The target is antilipopolysaccharide factor isoform 2 from the shrimp Penaeus vannamei: MKLVVFISLVGLVLTENVNTKEKLLTYIAQELTWHGRNGSVTFLHNKCEFSVTPKSKDWMPYHESNFSCPDWTNIVGEAEGRCRVITAAKAAKDFVVRALDIGLFNFYDGKAWLFSELATDTNNIMLSL

The starting design is an 81-residue minibinder: NKLKKLVNAVKELSKEVKKLKNEGAFPSEEDADDLLDIADEVIDSFEEYEADDDDESAKRDTLFKIMVFLAKYNMAMRKMQ

Predicted starting complex, target first:
């Protein structure tokens, strides 16, 4: 039941009438930071790091997040927000949007990377059921 | 209309997460709390979208948060084997 609902929701988002580039960058960002915690990840054969730091801002708790691949580029993706997991995903999206804009990678390499990661994750889910 | 269906699905999934958490059956309380926080953000973002009907920025923000929820939900469910 729940897995079928999940697959249906992913399918609807993937077929939603949204700019294809925007969808790709969003999916990449989510795959890079799905833990929503400090961590390391490999993106297009580059070692990348992300962090989420709790902060105080006025009368609201919030988080700050950075996403960077220091051996590849000096771009640092940045975000802040109330939700830890969303803030991490936003920082990764900021990074990949800016990296794509300067030509650090191209649309088709990003798509191929994402497809490989999703296929691996899907196989692991199916084996667990 | 499609967005509303997605938001309603997130609401139903979050109710199940809360039920499982309260029963001690959810694999990780931290993951459950994260999912509930994300669901609240989805709902808040969707309410902003409905207040300004077809605001494409609010729609994209809501979709982004839905995708974050689904990714986290999928990871949490892998721990239930």
């Amino acid at each position: 039941m729940k897995l079928v609902v999940f697959i249906s929701l992913v399918g609807l988002v993937l077929t939603e009438n949204v700019n294809t580039k925007e969808k790709l960058l969003t999916y990449i960002a989510q795959e890079l930071t799905w833990h929503g915690r400090n961590g390391s990840v490999t993106f297009l054969h580059n070692k990348c790091e992300f962090s989420v730091t709790p902060k105080s801002k006025d009368w609201m708790p919030y988080h700050e997040s950075n996403f960077s691949c220091p051996d590849w580029t000096n771009i640092v993706g940045e975000a802040e927000g109330r939700c830890r997991v969303i803030t991490a995903a936003k920082a990764a999206k900021d990074f990949v949007v800016r990296a794509l804009d300067i030509g650090l990678f191209n649309f088709y390499d990003g798509k191929a990377w994402l497809f490989s990661e999703l296929a691996t994750d899907t196989n692991n889910i199916m084996l667990s059921l | 209309n499609k967005l509303k269906k997605l938001v309603n699905a997130v609401k139903e999934l979050s109710k199940e997460v809360k039920k499982l958490k309260n029963e001690g059956a959810f694999p990780s309380e931290e993951d459950a709390d994260d999912l509930l926080d994300i669901a609240d953000e989805v709902i808040d973002s969707f309410e902003e979208y409905e207040a300004d009907d077809d605001d494409e920025s609010a729609k994209r923000d809501t979709l982004f948060k839905i995708m974050v929820f689904l990714a986290k939900y999928n990871m949490a469910m892998r721990k239930m084997q």

All structures and binding effects described here come from computation, and none has been measured.

The site combines nonpolar surface with positively charged side chains. The binder's first helix rests Leu6 on target Leu9, Leu12 and Val13. Its second and third helices cover target Val85 and Ile86 with Ile38 and Val68, while binder Phe64 lies against target Thr26, Ala89, Lys90 and Lys93. Binder Glu30, Asp34 and Asp61 form salt bridges with target Arg37, Arg84 and Lys90, respectively. Each variant is made from the running best, initially the starting design.

Changing Asp61 to Trp and Tyr73 to Trp yields a much looser predicted binder. Asp61 pairs with target Lys90 and Tyr73 touches target Lys2, but the variant has no reliable bound structure. Trading a salt bridge for a bulky neutral ring may be the problem, though either change could contribute.

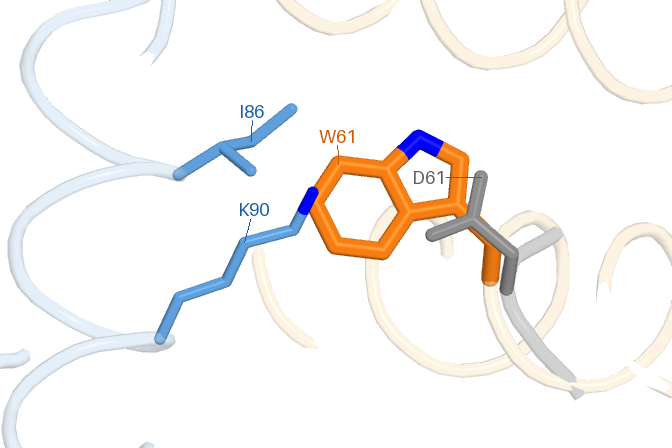
Asp61 to Trp, overlaid on the earlier pose, with the old side chain in gray, the new one in orange and target Ile86 and Lys90 in blue. Only one of the repeated predictions is pictured each time, with dashes for its possible hydrogen bonds; a bond that most other predictions lack is treated as absent in the text.

If the binder takes on Leu13 to Met, Glu16 to Tyr and Glu41 to Lys, its engagement will likely be severely impaired. Binder Leu13 and Glu16 only graze the target, whereas Glu41 rests on target Cys83 and Ile86. The new contacts are uncertain, but a lysine near target Arg82 and Arg84 could be repelled.

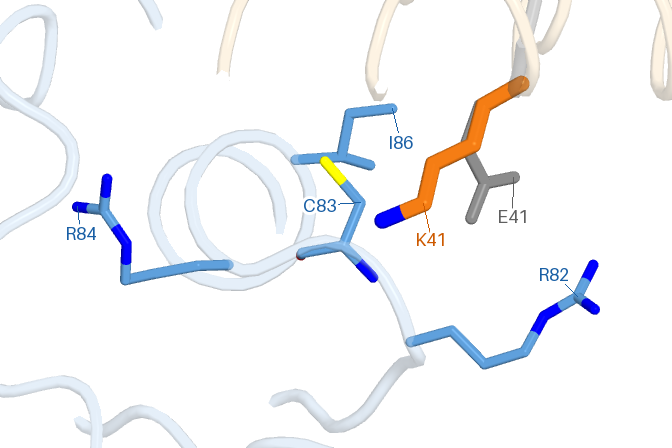
Glu41 to Lys, overlaid on the earlier pose beside target Arg82, Cys83, Arg84 and Ile86.

With Glu30 to Trp, Ile38 to Met and Glu41 to Ile, the modelled interaction loses much of its strength against the running best. The changes remove the acid facing target Arg37 and reshape the side chains covering target Cys83, Val85 and Ile86. No convincing complex emerges, suggesting that extra nonpolar surface cannot replace matched charge and shape here.

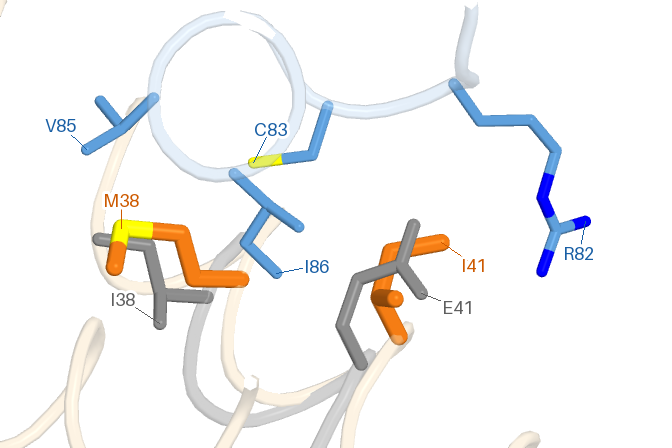
Ile38 to Met and Glu41 to Ile, with target Arg82, Cys83, Val85 and Ile86.

The predicted effect of Asp37 to Lys and Leu63 to Ala is a large reduction in binding. Asp37 brushes target Cys83, and Leu63 leans on target Glu16. The variant cannot be placed reliably, but alanine probably falls short of leucine's contact, and lysine brings positive charge toward an already basic patch.

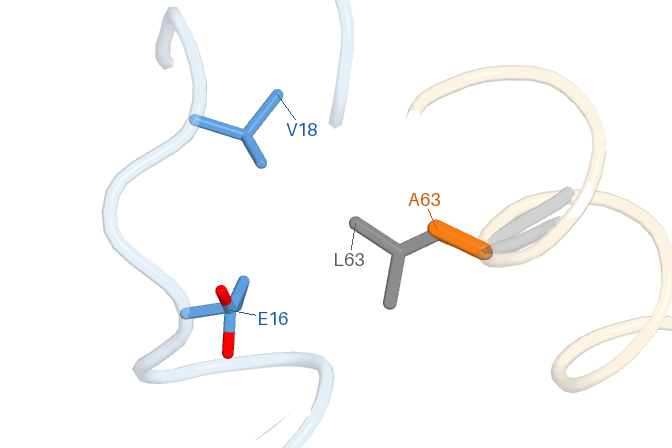
Leu63 to Ala, superimposed on the earlier pose near target Glu16 and Val18.

If Ile38 to Pro, Glu41 to Asp and Ala71 to Lys go ahead, the running best is expected to remain by far the better binder. Proline tends to break helices, and here it replaces a residue covering target Val85 and Ile86. Lysine also needs much more room than Ala71, which just reaches target Phe6. Without a dependable pose, these possible costs cannot be separated from that of shortening Glu41.

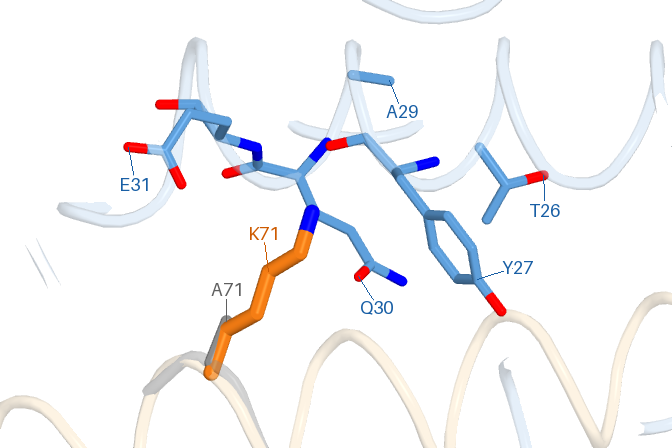
Ala71 to Lys, overlaid on the earlier pose among target Thr26, Tyr27, Gln30 and Glu31.

Changing Asp34 to His, Glu41 to Gln and Val68 to Leu greatly weakens predicted binding. Histidine lacks the negative charge that pairs Asp34 with target Arg84, and glutamine neutralizes another acid. Leucine may also crowd target Gln30, Val85 and Ile86, where valine fits, although the variant's placement is unresolved.

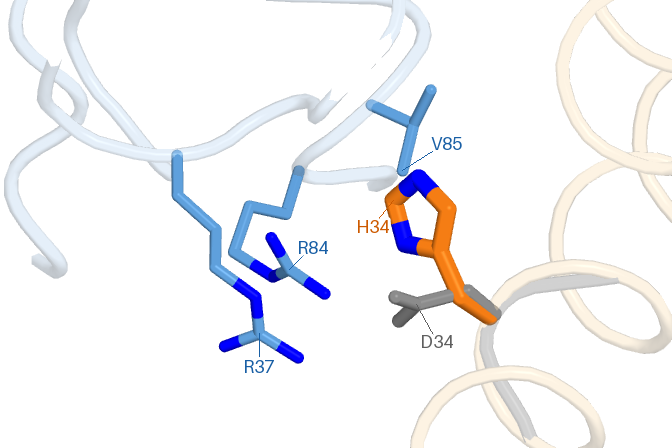
Asp34 to His, set on the earlier pose with target Arg37, Arg84 and Val85.

Applying Glu41 to Lys, Ile66 to Met and Asn74 to Ser yields a far looser binder in the prediction. Ile66 skims target Val13, and Asn74 meets target Phe6 and Ile125; their replacements have no trustworthy contacts. Lysine at position 41 recurs with different partners, which strengthens the suspicion of charge repulsion without proving it.

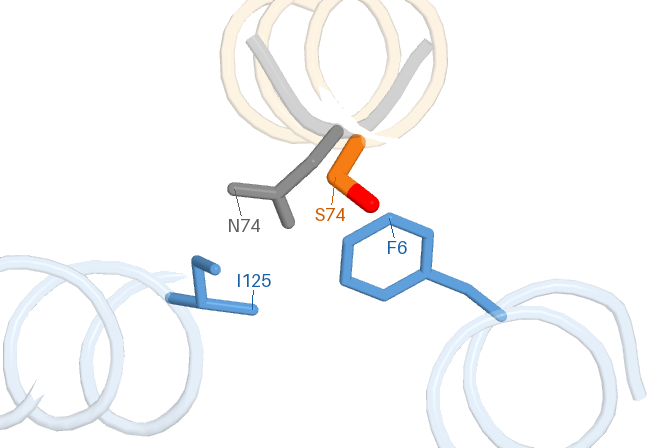
Asn74 to Ser, overlaid on the earlier pose beside target Phe6 and Ile125.

If the binder takes on Lys72 to Arg and Tyr73 to Lys, its engagement will likely be enhanced. Lys72 hardly reaches target Trp34 and His35, but arginine lies against Gln30, Trp34 and Val85 and hydrogen bonds to the backbone of Thr33 and Trp34. Its flat guanidinium group suits both packing and hydrogen bonding. Position 73 moves from target Lys2 to Met1. Elsewhere, binder Met67 trades target Gln30 for Lys23 and Thr26, so the gain may have several sources. This variant becomes the running best.

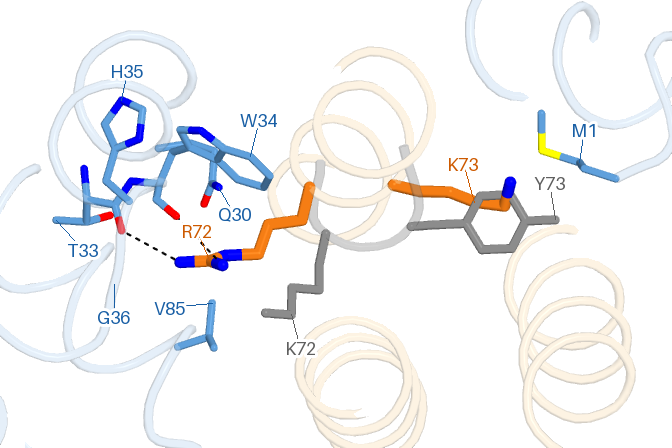
Lys72 to Arg and Tyr73 to Lys, with target Met1, Gln30, Thr33, Trp34 and Val85.

With Leu13 to Ala, Asp34 to Arg and Asp61 to Leu, the computed interaction loses a great deal of strength. Leu13 touches target Met1, Val5 and Leu9, while the aspartates pair with target Arg84 and Lys90. No clear binding mode remains, plausibly because those salt bridges are removed and arginine now faces arginine.

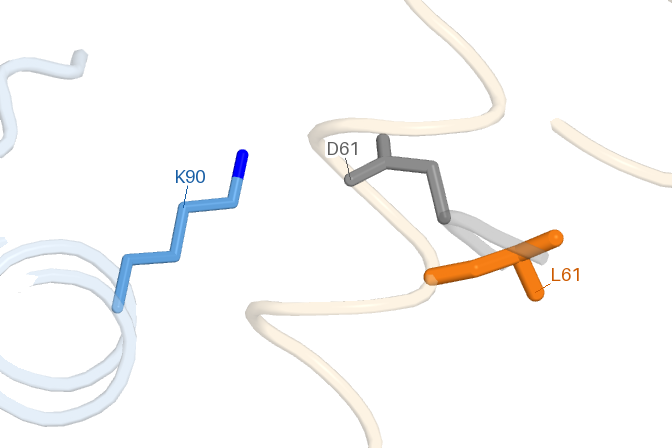
Asp61 to Leu, superimposed on the earlier pose next to target Lys90.

The expected effect of Arg72 to Lys, Asn74 to Ile and Ala76 to Val is a steep drop in binding. The changes affect arginine's backbone hydrogen bonds, Asn74's contact with target Phe6 and Ala76's light touch on target Trp34. Isoleucine and valine branch close to the backbone and may fit this helix poorly, but there is no credible pose to confirm that.

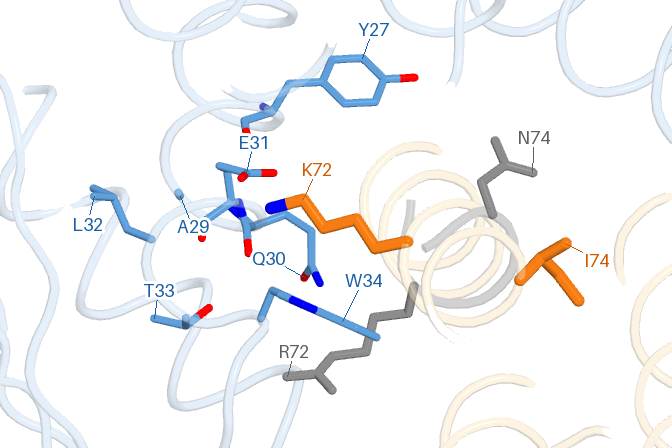
Arg72 to Lys and Asn74 to Ile, overlaid on the earlier pose near target Tyr27, Gln30, Thr33 and Trp34.

If Asp37 to Trp and Glu41 to Phe go ahead, the running best is predicted to stay well ahead. Glu41 now forms a salt bridge with target Arg82 besides touching Cys83 and Ile86, and binder Asp37 sits at the edge of Cys83. The aromatic variant finds no settled position, suggesting that this surface prefers acids to large rings.

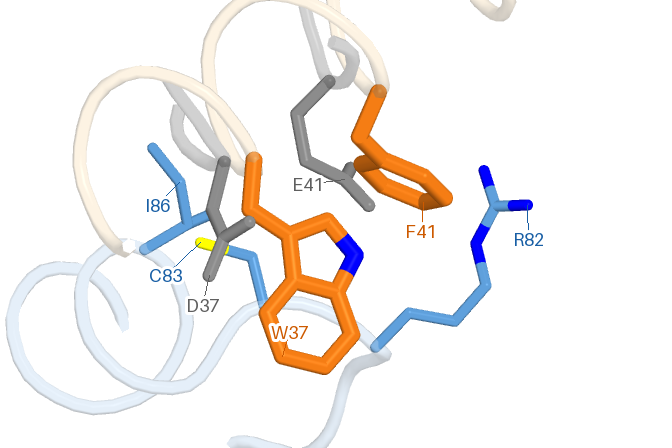
Glu41 to Phe and Asp37 to Trp, set on the earlier pose with target Arg82, Cys83 and Ile86.

Changing Leu6 to Gln, Glu41 to Asp and Lys65 to Met improves predicted binding. The pose shifts, and position 6 leaves target Leu9, Leu12 and Val13 to rest on Leu14, hydrogen bonding to its backbone and to Asn17. A polar amide suits such a loop, where backbone groups are available. Asp41 keeps its charge and its contact with target Cys83, but gives up Arg82 and Ile86. Met65 still covers target Ile86 without holding a positive charge near Lys90. All three changes are carried forward.

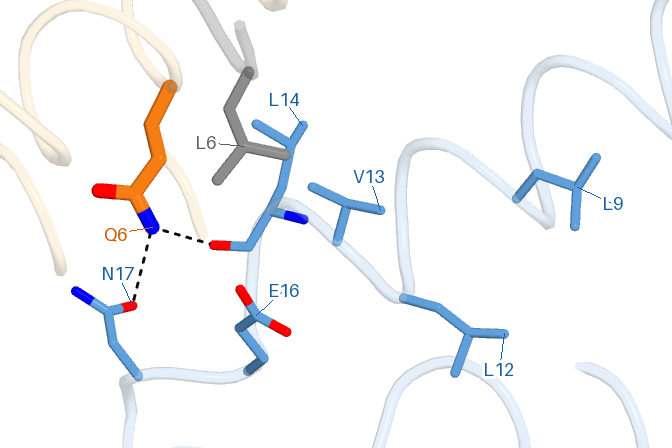
Leu6 to Gln, with target Leu9, Leu12, Val13, Leu14 and Asn17.

Applying Met65 to Lys, Arg72 to Lys and Lys73 to Tyr yields a binder predicted to be about equivalent to the running best, which is kept. Lys65 again sits near target Lys90, Lys72 retains a hydrogen bond to the backbone of target Trp34 without arginine's packing, and Tyr73 loses a faint contact with target Ile7. Arginine therefore seems dispensable in this background. Because this variant differs from the start only by Gln6 and Asp41, that pair appears sufficient to sustain the gain.

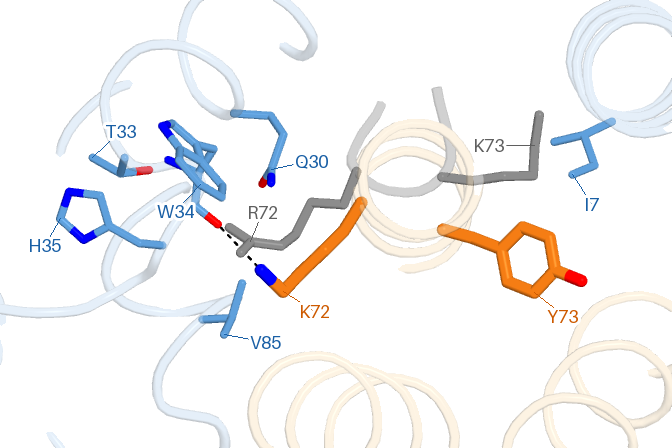
Arg72 to Lys and Lys73 to Tyr, with target Ile7, Gln30, Trp34 and Val85.

If the binder takes on Ile38 to Val, Val42 to Ile and Asn74 to Thr, its engagement will likely be badly impaired. Ile38 covers target Val85 and Ile86, Val42 has no lasting target contact, and Asn74 only grazes target Asn124 and Ser128. Shortening Ile38 may loosen the packing, but the variant's pose is uncertain and the contacts do not explain so large a loss.

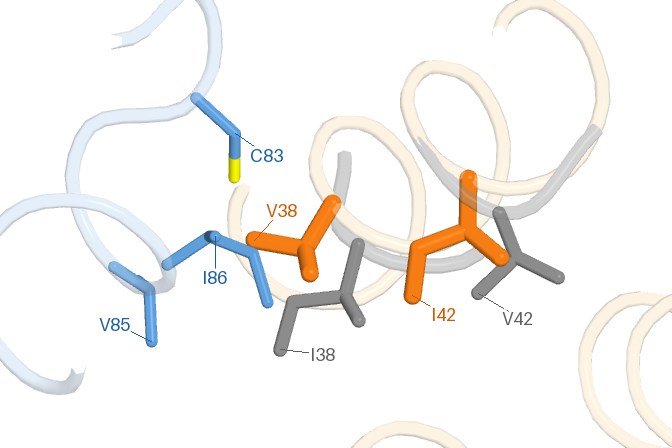
Ile38 to Val and Val42 to Ile, overlaid on the earlier pose beside target Cys83, Val85 and Ile86.

With Gln6 to His and Lys79 to His, the modelled interaction keeps roughly the strength of the running best. His6 preserves the packing and backbone hydrogen bond with target Leu14 but drops the bond to Asn17, which suggests that the latter is optional. Position 79 loses only a marginal contact with target Trp34. Neither change is adopted.

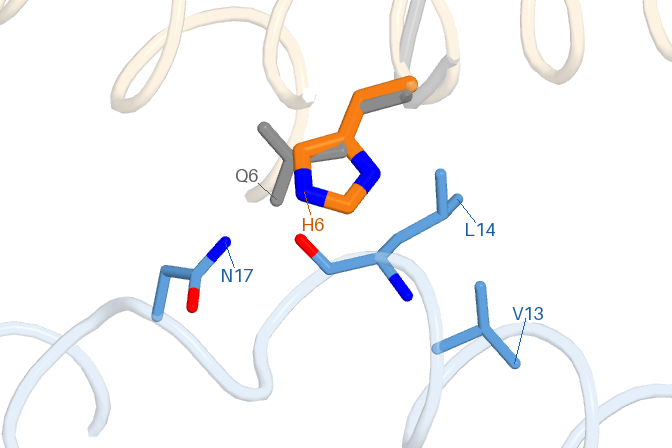
Gln6 to His, with target Val13, Leu14 and Asn17.

The computed effect of Leu13 to Phe and Asp37 to Lys is a large reduction in binding. In the running best, Leu13 lightly touches target Leu14 and Asp37 sits against target Cys83. The new arrangement is unclear, but another loss involving Lys37 fits the idea that this basic region repels added positive charge. The larger ring at position 13 may also contribute.

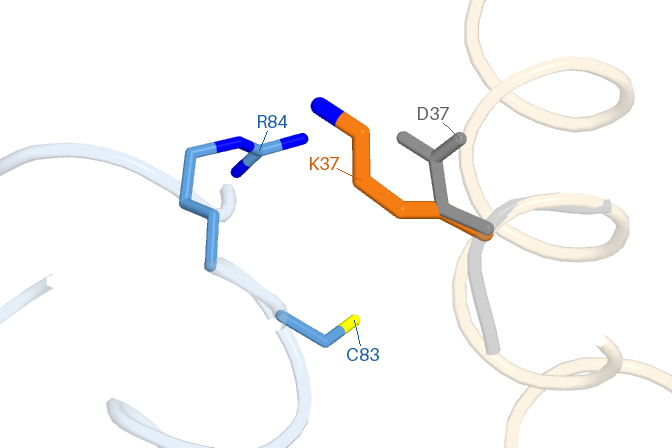
Asp37 to Lys, superimposed on the earlier pose near target Cys83 and Arg84.

If Met67 to Thr and Met77 to Gln go ahead, the running best is predicted to be outperformed. Thr67 keeps methionine's contacts with target Thr15, Lys23 and Thr26 and adds Tyr27, while position 77 stays on target Ile7. Binder Ile66 gains target Leu14, and Arg72 loses its packing against target Trp34. The compact threonine may let the helix settle more closely, although neither change is tested alone. Both are carried forward.

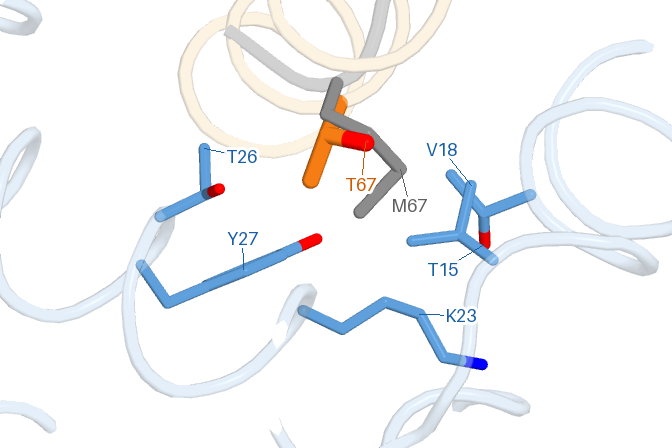
Met67 to Thr, with target Thr15, Val18, Lys23, Thr26 and Tyr27.

Changing Ala51 to Glu, Leu63 to Ile and Met75 to Ser weakens predicted binding. Position 51 makes no stable target contact in either form. Leu63 lies against target Val18, whereas isoleucine only brushes Asn17 and Val18. Ser75 still meets target Trp34, with less surface to offer than methionine. Binder Gln81 gains target Ile125, but Thr67 loses target Lys23, so thinner packing along the third helix is a plausible cause.

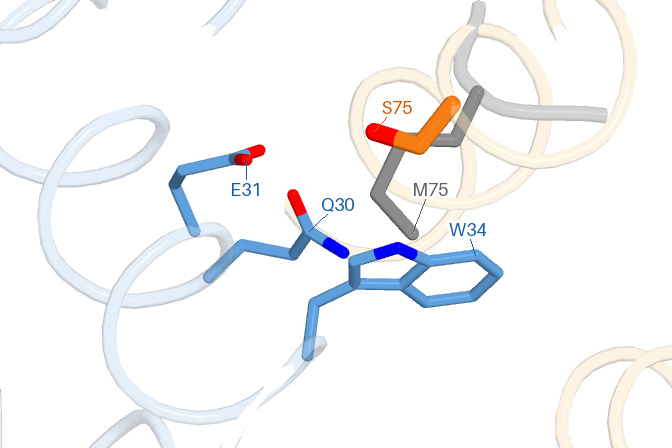
Met75 to Ser, with target Gln30, Glu31 and Trp34.

The best design overall carries Gln6, Asp41, Met65, Thr67, Arg72, Lys73 and Gln77. It has a confidently modelled interface and is predicted to bind far better than the start. Its sequence is: NKLKKQVNAVKELSKEVKKLKNEGAFPSEEDADDLLDIADDVIDSFEEYEADDDDESAKRDTLFMITVFLARKNMAQRKMQ

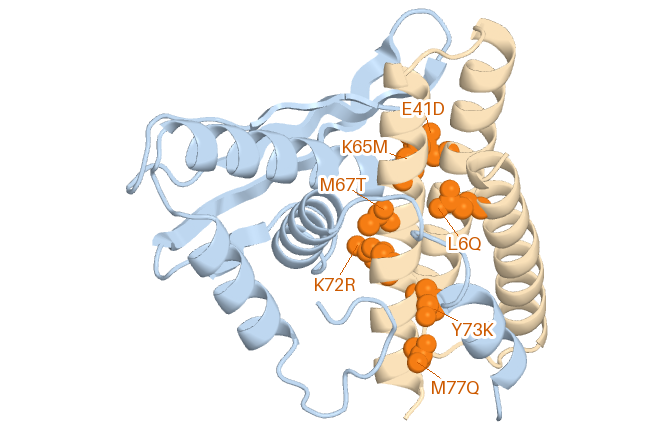
The whole final complex, with the target in pale blue, the binder in pale orange and side chains that differ from the start as orange spheres.

The predictions favor a binder that presents acids to this target's basic residues. Binder Glu30 pairs with target Arg37, Asp34 with Arg84, Asp61 with Lys90, and Asp44 and Glu48 with Arg82, while Asp41 rests on Cys83. Alongside these, the favored design keeps nonpolar Ile38, Met65 and Val68 over target Ile86, Phe64 against target Thr26 and Ala89, Leu63 on target Val18 and Met75 on target Trp34.

They also favor a hydrogen-bonding side chain, glutamine or histidine, at binder position 6 beside the backbone of target Leu14. Compact threonine fits at 67, and either arginine or lysine can serve at 72. Asn74, which finally hydrogen bonds to target Tyr27, is worth keeping, since every variant replacing it fares poorly. The changes come in groups, so individual blame remains an inference, but the predictions argue against replacing the acids at 30, 34, 37, 41 or 61 with neutral or positive residues, putting proline in the second helix, or trimming and reshaping the side chains at 38 and 63.